Researcher: The target is a DUF4242 domain-containing protein: MPKFVIEREIPGAGALSERDLKAIAQKSCRVLNQLGPQVQWLHSHVTGDRIYCLYIAPDEAAVLEHARQGGFPANRVSQVLSTIDPTTAE

The starting binder is a nanobody: EVQLVESGGRLVRTGGSLRLSCAASGRTDNTILIGWFRQAPGKEREVVAAINVYEPNTWHADFVKGRFTISRDNAKNTVYLQMNSLKPEDTAVYYCAALVLTDDPLGWSYWGQGTQVTVSS

Folding the sequences together gives this model.
Amino acid sequence: MPKFVIEREIPGAGALSERDLKAIAQKSCRVLNQLGPQVQWLHSHVTGDRIYCLYIAPDEAAVLEHARQGGFPANRVSQVLSTIDPTTAE
Amino acid sequence: EVQLVESGGRLVRTGGSLRLSCAASGRTDNTILIGWFRQAPGKEREVVAAINVYEPNTWHADFVKGRFTISRDNAKNTVYLQMNSLKPEDTAVYYCAALVLTDDPLGWSYWGQGTQVTVSS
Repeated sequence: MPKFVIEREIPGAGALSERDLKAIAQKSCRVLNQLGPQVQWLHSHVTGDRIYCLYIAPDEAAVLEHARQGGFPANRVSQVLSTIDPTTAE
Repeated sequence: EVQLVESGGRLVRTGGSLRLSCAASGRTDNTILIGWFRQAPGKEREVVAAINVYEPNTWHADFVKGRFTISRDNAKNTVYLQMNSLKPEDTAVYYCAALVLTDDPLGWSYWGQGTQVTVSS
């Protein structure tokens, strides 16, 4: 099953509180429940001006449909071709 | 809907200081962040700083860290940008904006009209 990284431009996202991030996550989960099991949210990283999300989905169109239904920006969607970490050097 | 009015922009010398104000009014109950953006001639608009309206969370862009401080006065529904150690490259129109959680898409949907800051050599 393909993985995708989604870049979402939210200038100033670094000022979002835990309460706000919880509300955003709850909205994402409601949309995912409506879309069914083919789209799975793994985790997201929130920086000062962007949120980087990692998803499992059948294709880019499914990722974009989640974004549309949730009202989330999806400025760039990239399929993950490889993942590396320190164990890769072993 | 939230309405935002900036004030305080003027001409200042390099090394000088200036405080911008952003008065918020109207329907503010869904607003979660107030931010300062700037746009210099020939450049794209860029975020300077953001403040959470409910929590003590703030964020500042790297190019202003140590020089600019965002703050708020909830009693006045006002957000401030204290700008110190001003440089000519800080010359821009400064905009106040609001991020509203219920917007679709989530984003900065409400903008003031801007206030000009000019930093002379």

How does it sit on the target?

Modeller: All structures and outcomes here are computed, and none rests on a binding measurement. Numbering is sequential along each chain, with no antibody scheme.

The binder's framework residues Phe37 and Val47 join Trp108 around target Pro11. CDR1 rests on target Ala15, Leu16 and Asp20, while CDR2 follows the target's stretch from Gly12 to Asp20 and reaches Gly48. CDR3 also meets target Ile24, in a helix, and Gly71, in a loop.

Researcher: What does asparagine in place of Glu55 do in CDR2?

Modeller: It is predicted to impair binding. Glutamate lies against target Ser17, and asparagine hydrogen bonds to it instead, but binder Asn57 loses contact with that serine and binder Ala50 with target Gly12. Losing the negative charge may matter, with target Arg19 nearby. The starting design remains the current lead.

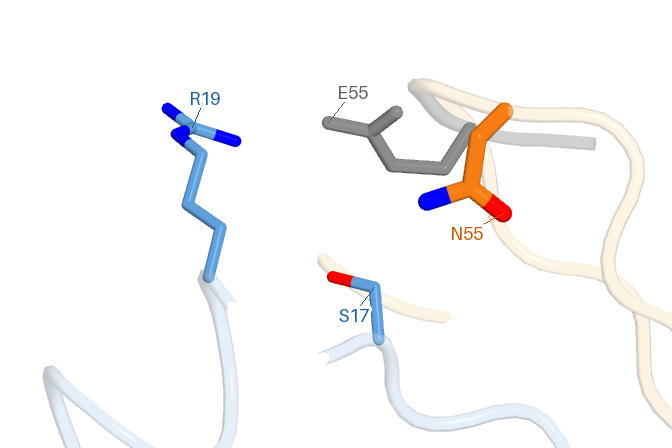
Asparagine (orange) in place of Glu55 (gray), with target Ser17 and Arg19 in blue. Each close-up shows one of several predicted models, with close polar atoms joined by dashes; only those that persist from model to model count as bonds in the text.

Researcher: And valine in place of Leu99, in CDR3?

Modeller: Predicted binding is weaker, so leucine stays. It only grazes target Ile10, but the shorter valine makes no consistent contact. Binder Leu101 gains target Ala23, while binder Ala50 loses target Gly12. Leucine's reach may be useful even where the contact is light.

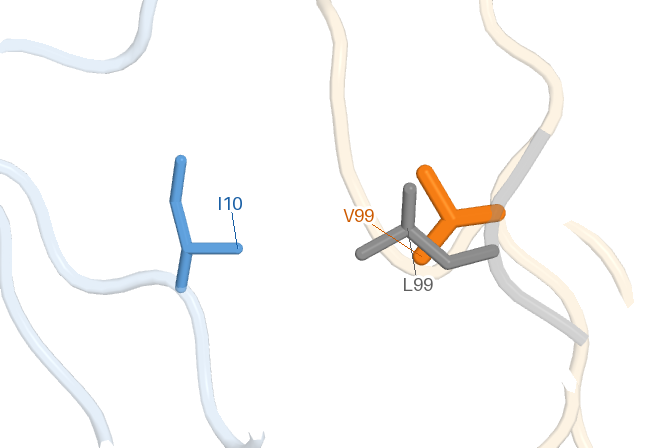
Valine in place of Leu99, with target Ile10.

Researcher: What about histidine in place of Asn52, in CDR2?

Modeller: Predicted binding is about the same, and the change is not kept. Asparagine hydrogen bonds to target Asp20 and the backbone of target Ala15; histidine retains only the Asp20 bond. Binder Ile32, Ala50 and Glu55 also lose contacts, perhaps offset by binder Leu106 meeting target Ile10.

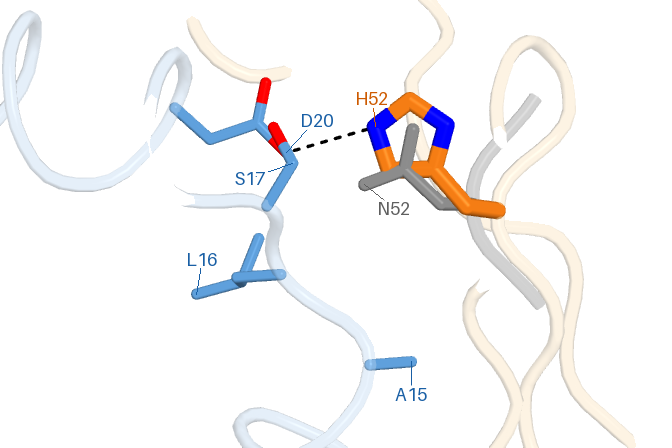
Histidine in place of Asn52, with target Ala15, Leu16, Ser17 and Asp20.

Researcher: How does leucine in place of Trp108 fare in CDR3?

Modeller: It is predicted to destabilize the complex severely and is dropped. Tryptophan lies against target Pro11 and hydrogen bonds to its backbone. Leucine has neither the flat ring that suits proline nor a side-chain donor, which probably explains the loss. This variant cannot be placed reliably on the target, so its contacts are unknown.

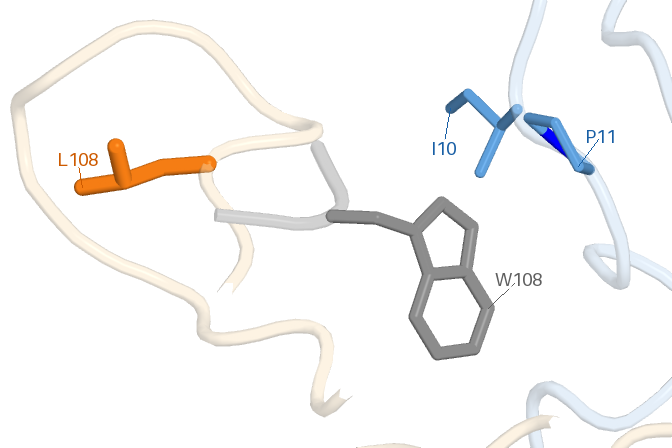
Leucine in place of Trp108, overlaid on the earlier design's pose, with target Ile10 and Pro11.

Researcher: Back in CDR2, what about aspartate in place of Glu55?

Modeller: It is expected neither to help nor to hurt, so glutamate stays. Aspartate still touches target Ser17 and adds a hydrogen bond to it, but sits near the like charge of target Asp20. Binder Ala50 loses target Gly12, as it does in the asparagine variant, which suggests that charge is what separates the two outcomes.

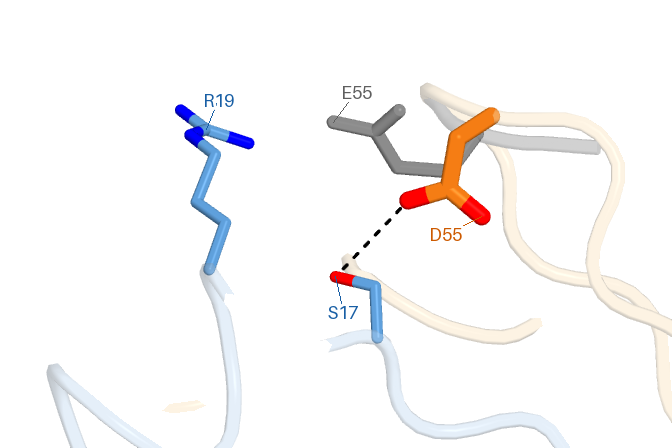
Aspartate in place of Glu55, with target Ser17 and Arg19.

Researcher: And isoleucine in place of Thr58, in the same loop?

Modeller: Predicted binding hardly moves, and threonine is retained. It only brushes target Gly14 and Ala15, and isoleucine only brushes Ala15. A more hydrophobic side chain seems to find little to bury against here.

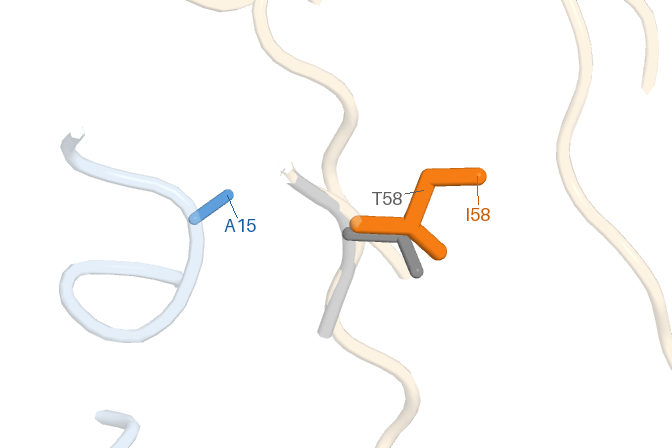
Isoleucine in place of Thr58, with target Ala15.

Researcher: What happens with arginine in place of Asp104, in CDR3?

Modeller: The complex is predicted to be about as stable, so the current lead stands. Aspartate skims target Arg68 and Gly71, whereas arginine rests on Gly71 and hydrogen bonds to the backbone of target Gln69. The contacts do not explain why those additions bring no gain.

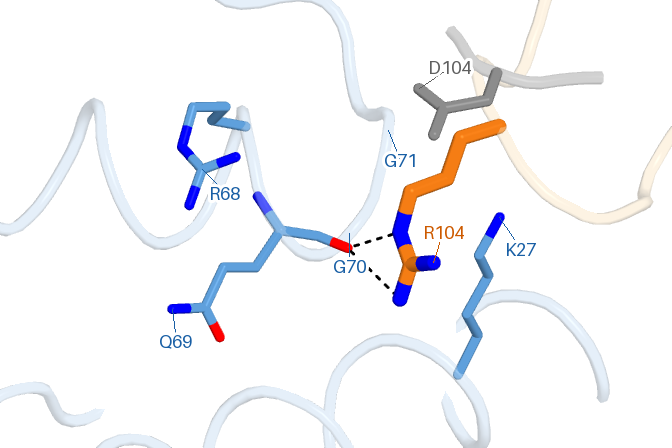
Arginine in place of Asp104, with target Lys27 and Arg68 through Gly71.

Researcher: What about glutamine in place of Trp59, in CDR2?

Modeller: This is predicted to improve binding, and the variant becomes the current lead. Tryptophan covers target Gly12, Gly14, Ala15 and Gly48. Glutamine keeps the glycines but loses Ala15, and binder Ala50 loses target Gly12. The contacts alone do not explain the gain. Possibly the exposed backbone of this glycine-rich surface suits a flexible polar side chain better than a bulky ring.

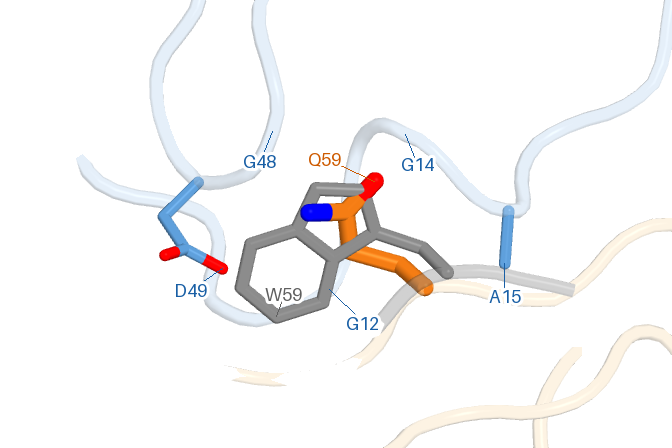
Glutamine in place of Trp59, with target Gly12, Gly14, Ala15, Gly48 and Asp49.

Researcher: And isoleucine in place of Asn57, nearby in CDR2?

Modeller: It leaves predicted binding much as it is and is not adopted. In the current lead, asparagine touches target Ala15 and Ser17 and hydrogen bonds to the backbone of target Leu16. Isoleucine keeps the packing without the bond, so that bond appears dispensable or replaceable by nonpolar contact.

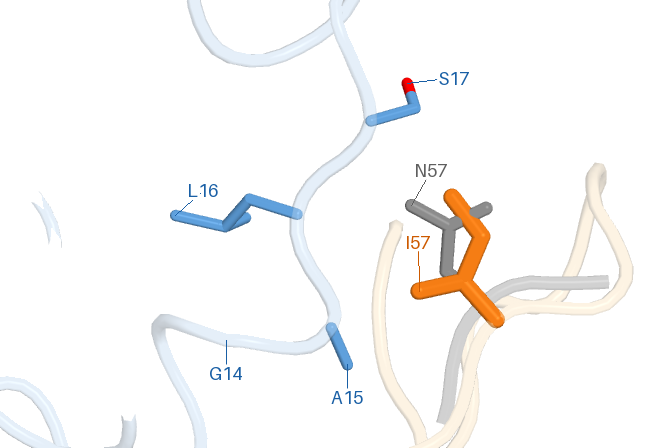
Isoleucine in place of Asn57, with target Gly14 through Ser17.

Researcher: What does tyrosine in place of Pro105 do in CDR3?

Modeller: It is predicted to stabilize the complex and joins Gln59 in the current lead. Proline rests against target Gly71, while the new residue uses its backbone to hydrogen bond with target Lys27 and the backbone of target Gly70. The backbone of binder Thr102 also bonds to that lysine, and binder Gln59 and Leu101 gain target Ala15 and Ala23, respectively. Proline lacks an amide hydrogen and restricts the chain, so removing it may matter more than adding the ring.

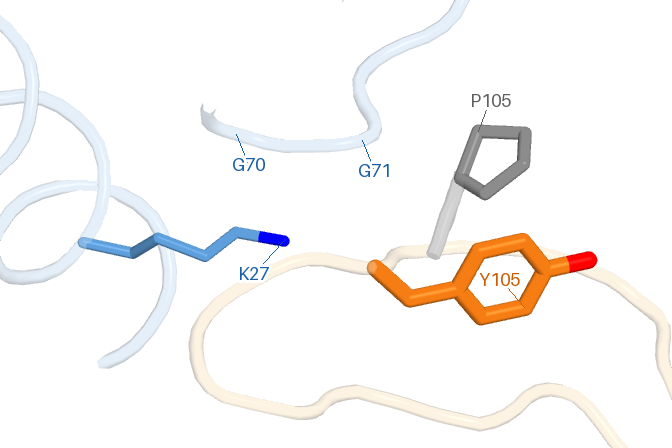
Tyrosine in place of Pro105, with the old binder overlaid on the new pose beside target Lys27, Gly70 and Gly71.

Researcher: Then what about threonine in place of Tyr105?

Modeller: Predicted binding is similar, and tyrosine stays. Threonine preserves the backbone bond to target Lys27 but loses the one to target Gly70, while binder Leu106 gains target Ile10 and Phe72. The aromatic ring appears unnecessary.

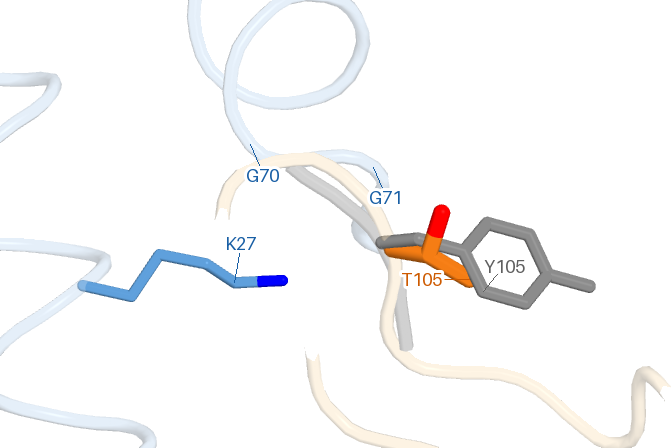
Threonine in place of Tyr105, with target Lys27, Gly70 and Gly71.

Researcher: How does tryptophan in place of Asn52 fare in CDR2?

Modeller: It is expected to hurt greatly and is discarded. No trustworthy arrangement of the complex emerges, so the reason is uncertain. Asparagine fits against target Ala15 and Asp20, and histidine is tolerated, suggesting that tryptophan is too large to fit while preserving the Asp20 hydrogen bond.

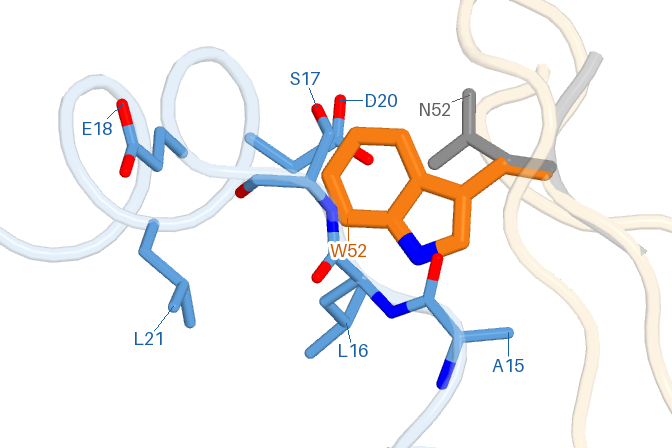
Tryptophan in place of Asn52, overlaid on the earlier design's pose, with target Ala15 through Glu18, Asp20 and Leu21.

Researcher: And valine in place of Tyr105, in CDR3?

Modeller: No clear effect on binding is predicted, so the current lead holds. Like threonine, valine keeps the backbone bond to target Lys27 and loses that to target Gly70, with binder Leu106 reaching target Ile10 and Phe72. Binder Gln59 loses target Ala15. That such different side chains serve equally supports a backbone explanation for their advantage over proline.

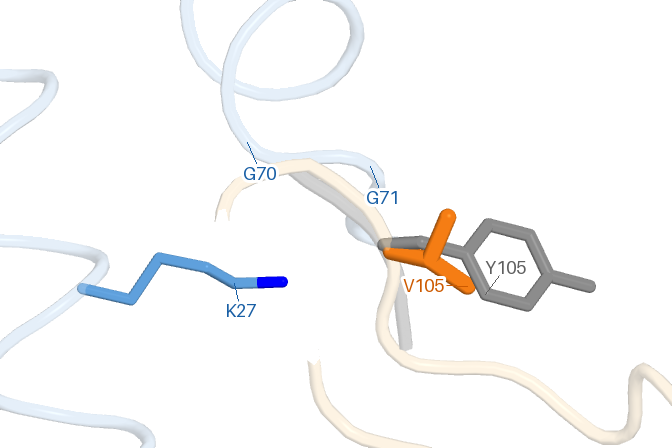
Valine in place of Tyr105, with target Lys27, Gly70 and Gly71.

Researcher: Next door, what about threonine in place of Asp104?

Modeller: It is expected to make little difference and is not kept. Either residue forms a backbone-to-backbone hydrogen bond with target Gly71, and the variant adds contact between binder Leu106 and target Ile10. With arginine also tolerated earlier, side-chain identity seems unimportant here.

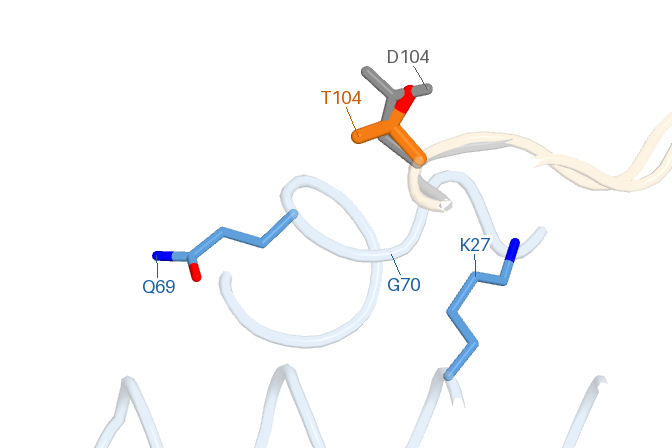
Threonine in place of Asp104, with target Lys27, Gln69 and Gly70.

Researcher: What does glutamate in place of Leu101 do, also in CDR3?

Modeller: Predicted binding stays roughly level, and leucine remains. It lies along the target helix at Ala23, Ile24 and Lys27. Glutamate keeps Ile24 and forms a salt bridge with Lys27, but gives up Ala23, and binder Leu106 loses target Ile24. The charge pair plausibly makes up for the lost packing.

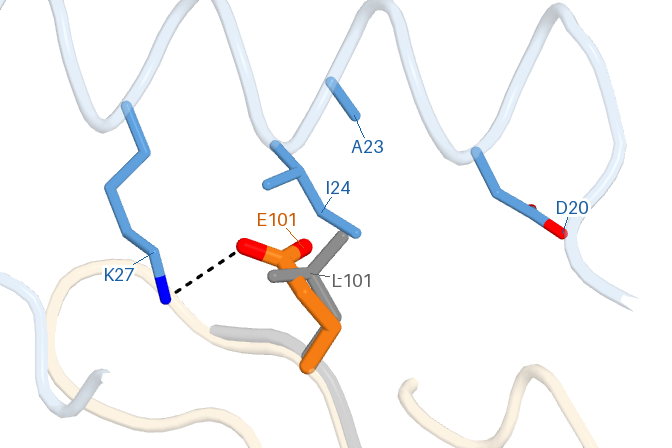
Glutamate in place of Leu101, with target Asp20, Ala23, Ile24 and Lys27.

Researcher: And methionine in place of Ala50, in CDR2?

Modeller: That is predicted to destabilize the complex, so alanine stays. It scarcely reaches target Gly12 and Ala15, whereas methionine presses against target Pro11 and Gly12. Binder Gln59 trades its packing against target Gly12 and Ala15 for hydrogen bonds to the target backbone at Gly14 and Gly48, and binder Asn57 gains one at Ala15. Despite the new bonds, the extra bulk may push CDR2 into a poorer fit.

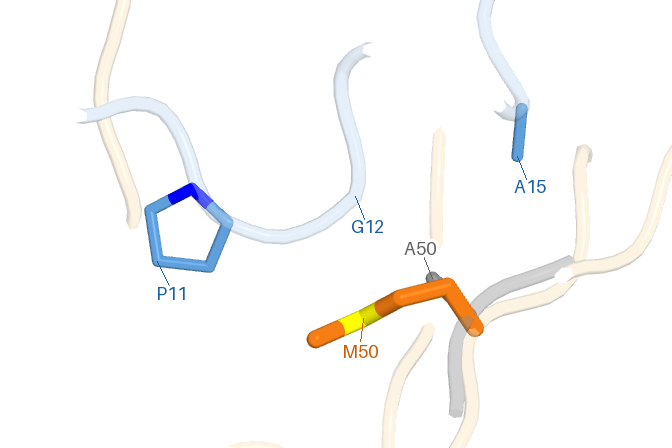
Methionine in place of Ala50, with target Pro11, Gly12 and Ala15.

Researcher: What about arginine in place of Leu101, in CDR3?

Modeller: Predicted binding is weaker, and the change is dropped. Leucine's packing along the helix gives way to glancing contact with target Ala23 and Ile24. The backbone bond to target Lys27 shifts from binder Thr102 to Asp103, which loses its salt bridge with target Arg30, and binder Asp104 loses its bond to target Gly71. Since glutamate is tolerated, the likely problem is positive charge near the target's Lys27 and Arg30, perhaps along with arginine's length.

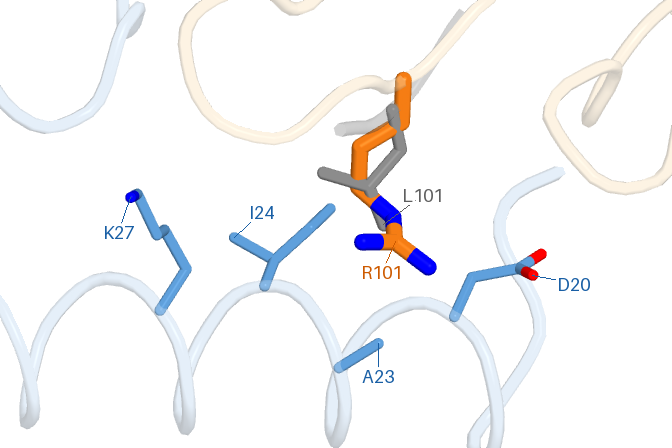
Arginine in place of Leu101, with target Asp20, Ala23, Ile24 and Lys27.

Researcher: And leucine in place of Asn57, in CDR2?

Modeller: It is predicted neither to improve nor to impair binding, so asparagine stays. Like isoleucine, leucine touches target Ala15 and Ser17 without bonding to target Leu16. Binder Glu55 gains a hydrogen bond to that serine, binder Gln59 loses target Ala15, and binder Asp103 exchanges its salt bridge with target Arg30 for a backbone hydrogen bond. These shifts apparently balance.

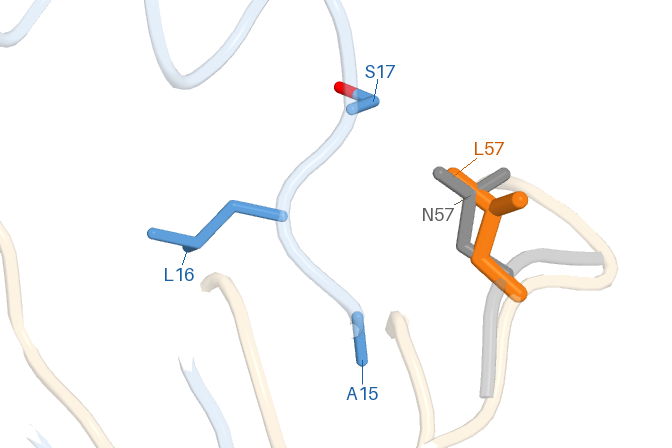
Leucine in place of Asn57, with target Ala15, Leu16 and Ser17.

Researcher: Which design is best overall?

Modeller: The one with glutamine in place of Trp59 and tyrosine in place of Pro105. Its predicted binding is far stronger than the starting design's, and its interface is modelled with confidence.

Its sequence is: EVQLVESGGRLVRTGGSLRLSCAASGRTDNTILIGWFRQAPGKEREVVAAINVYEPNTQHADFVKGRFTISRDNAKNTVYLQMNSLKPEDTAVYYCAALVLTDDYLGWSYWGQGTQVTVSS

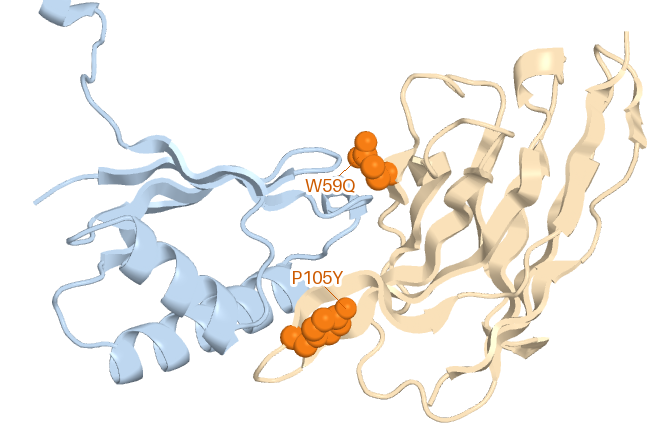
The whole final complex, with the target pale blue, the binder pale orange, and binder Gln59 and Tyr105 as orange spheres.

Researcher: What does this target want from a binder?

Modeller: Around target Pro11, the predictions favor binder Trp108, with its ring and hydrogen bond donor, and leucine over valine at 99, beside target Ile10. Binder Phe37, Val47 and the CDR1 residues Ile32 and Leu33 also make contact, though no variant tests them.

In CDR2, they favor a small residue at 50, a modestly sized hydrogen bond partner for target Asp20 at 52, an acidic residue at 55, and glutamine over tryptophan at 59, facing the target's glycines. Positions 57 and 58 accept polar or aliphatic side chains.

In CDR3, they favor a backbone able to bond with target Lys27 and the region around target Gly71, with tyrosine, threonine or valine at 105 and considerable freedom at 104. Leucine or glutamate at 101 suits the target helix.

The choices to avoid, on these predictions, are proline at 105, arginine at 101, methionine at 50, asparagine at 55 and, above all, tryptophan at 52 or leucine at 108.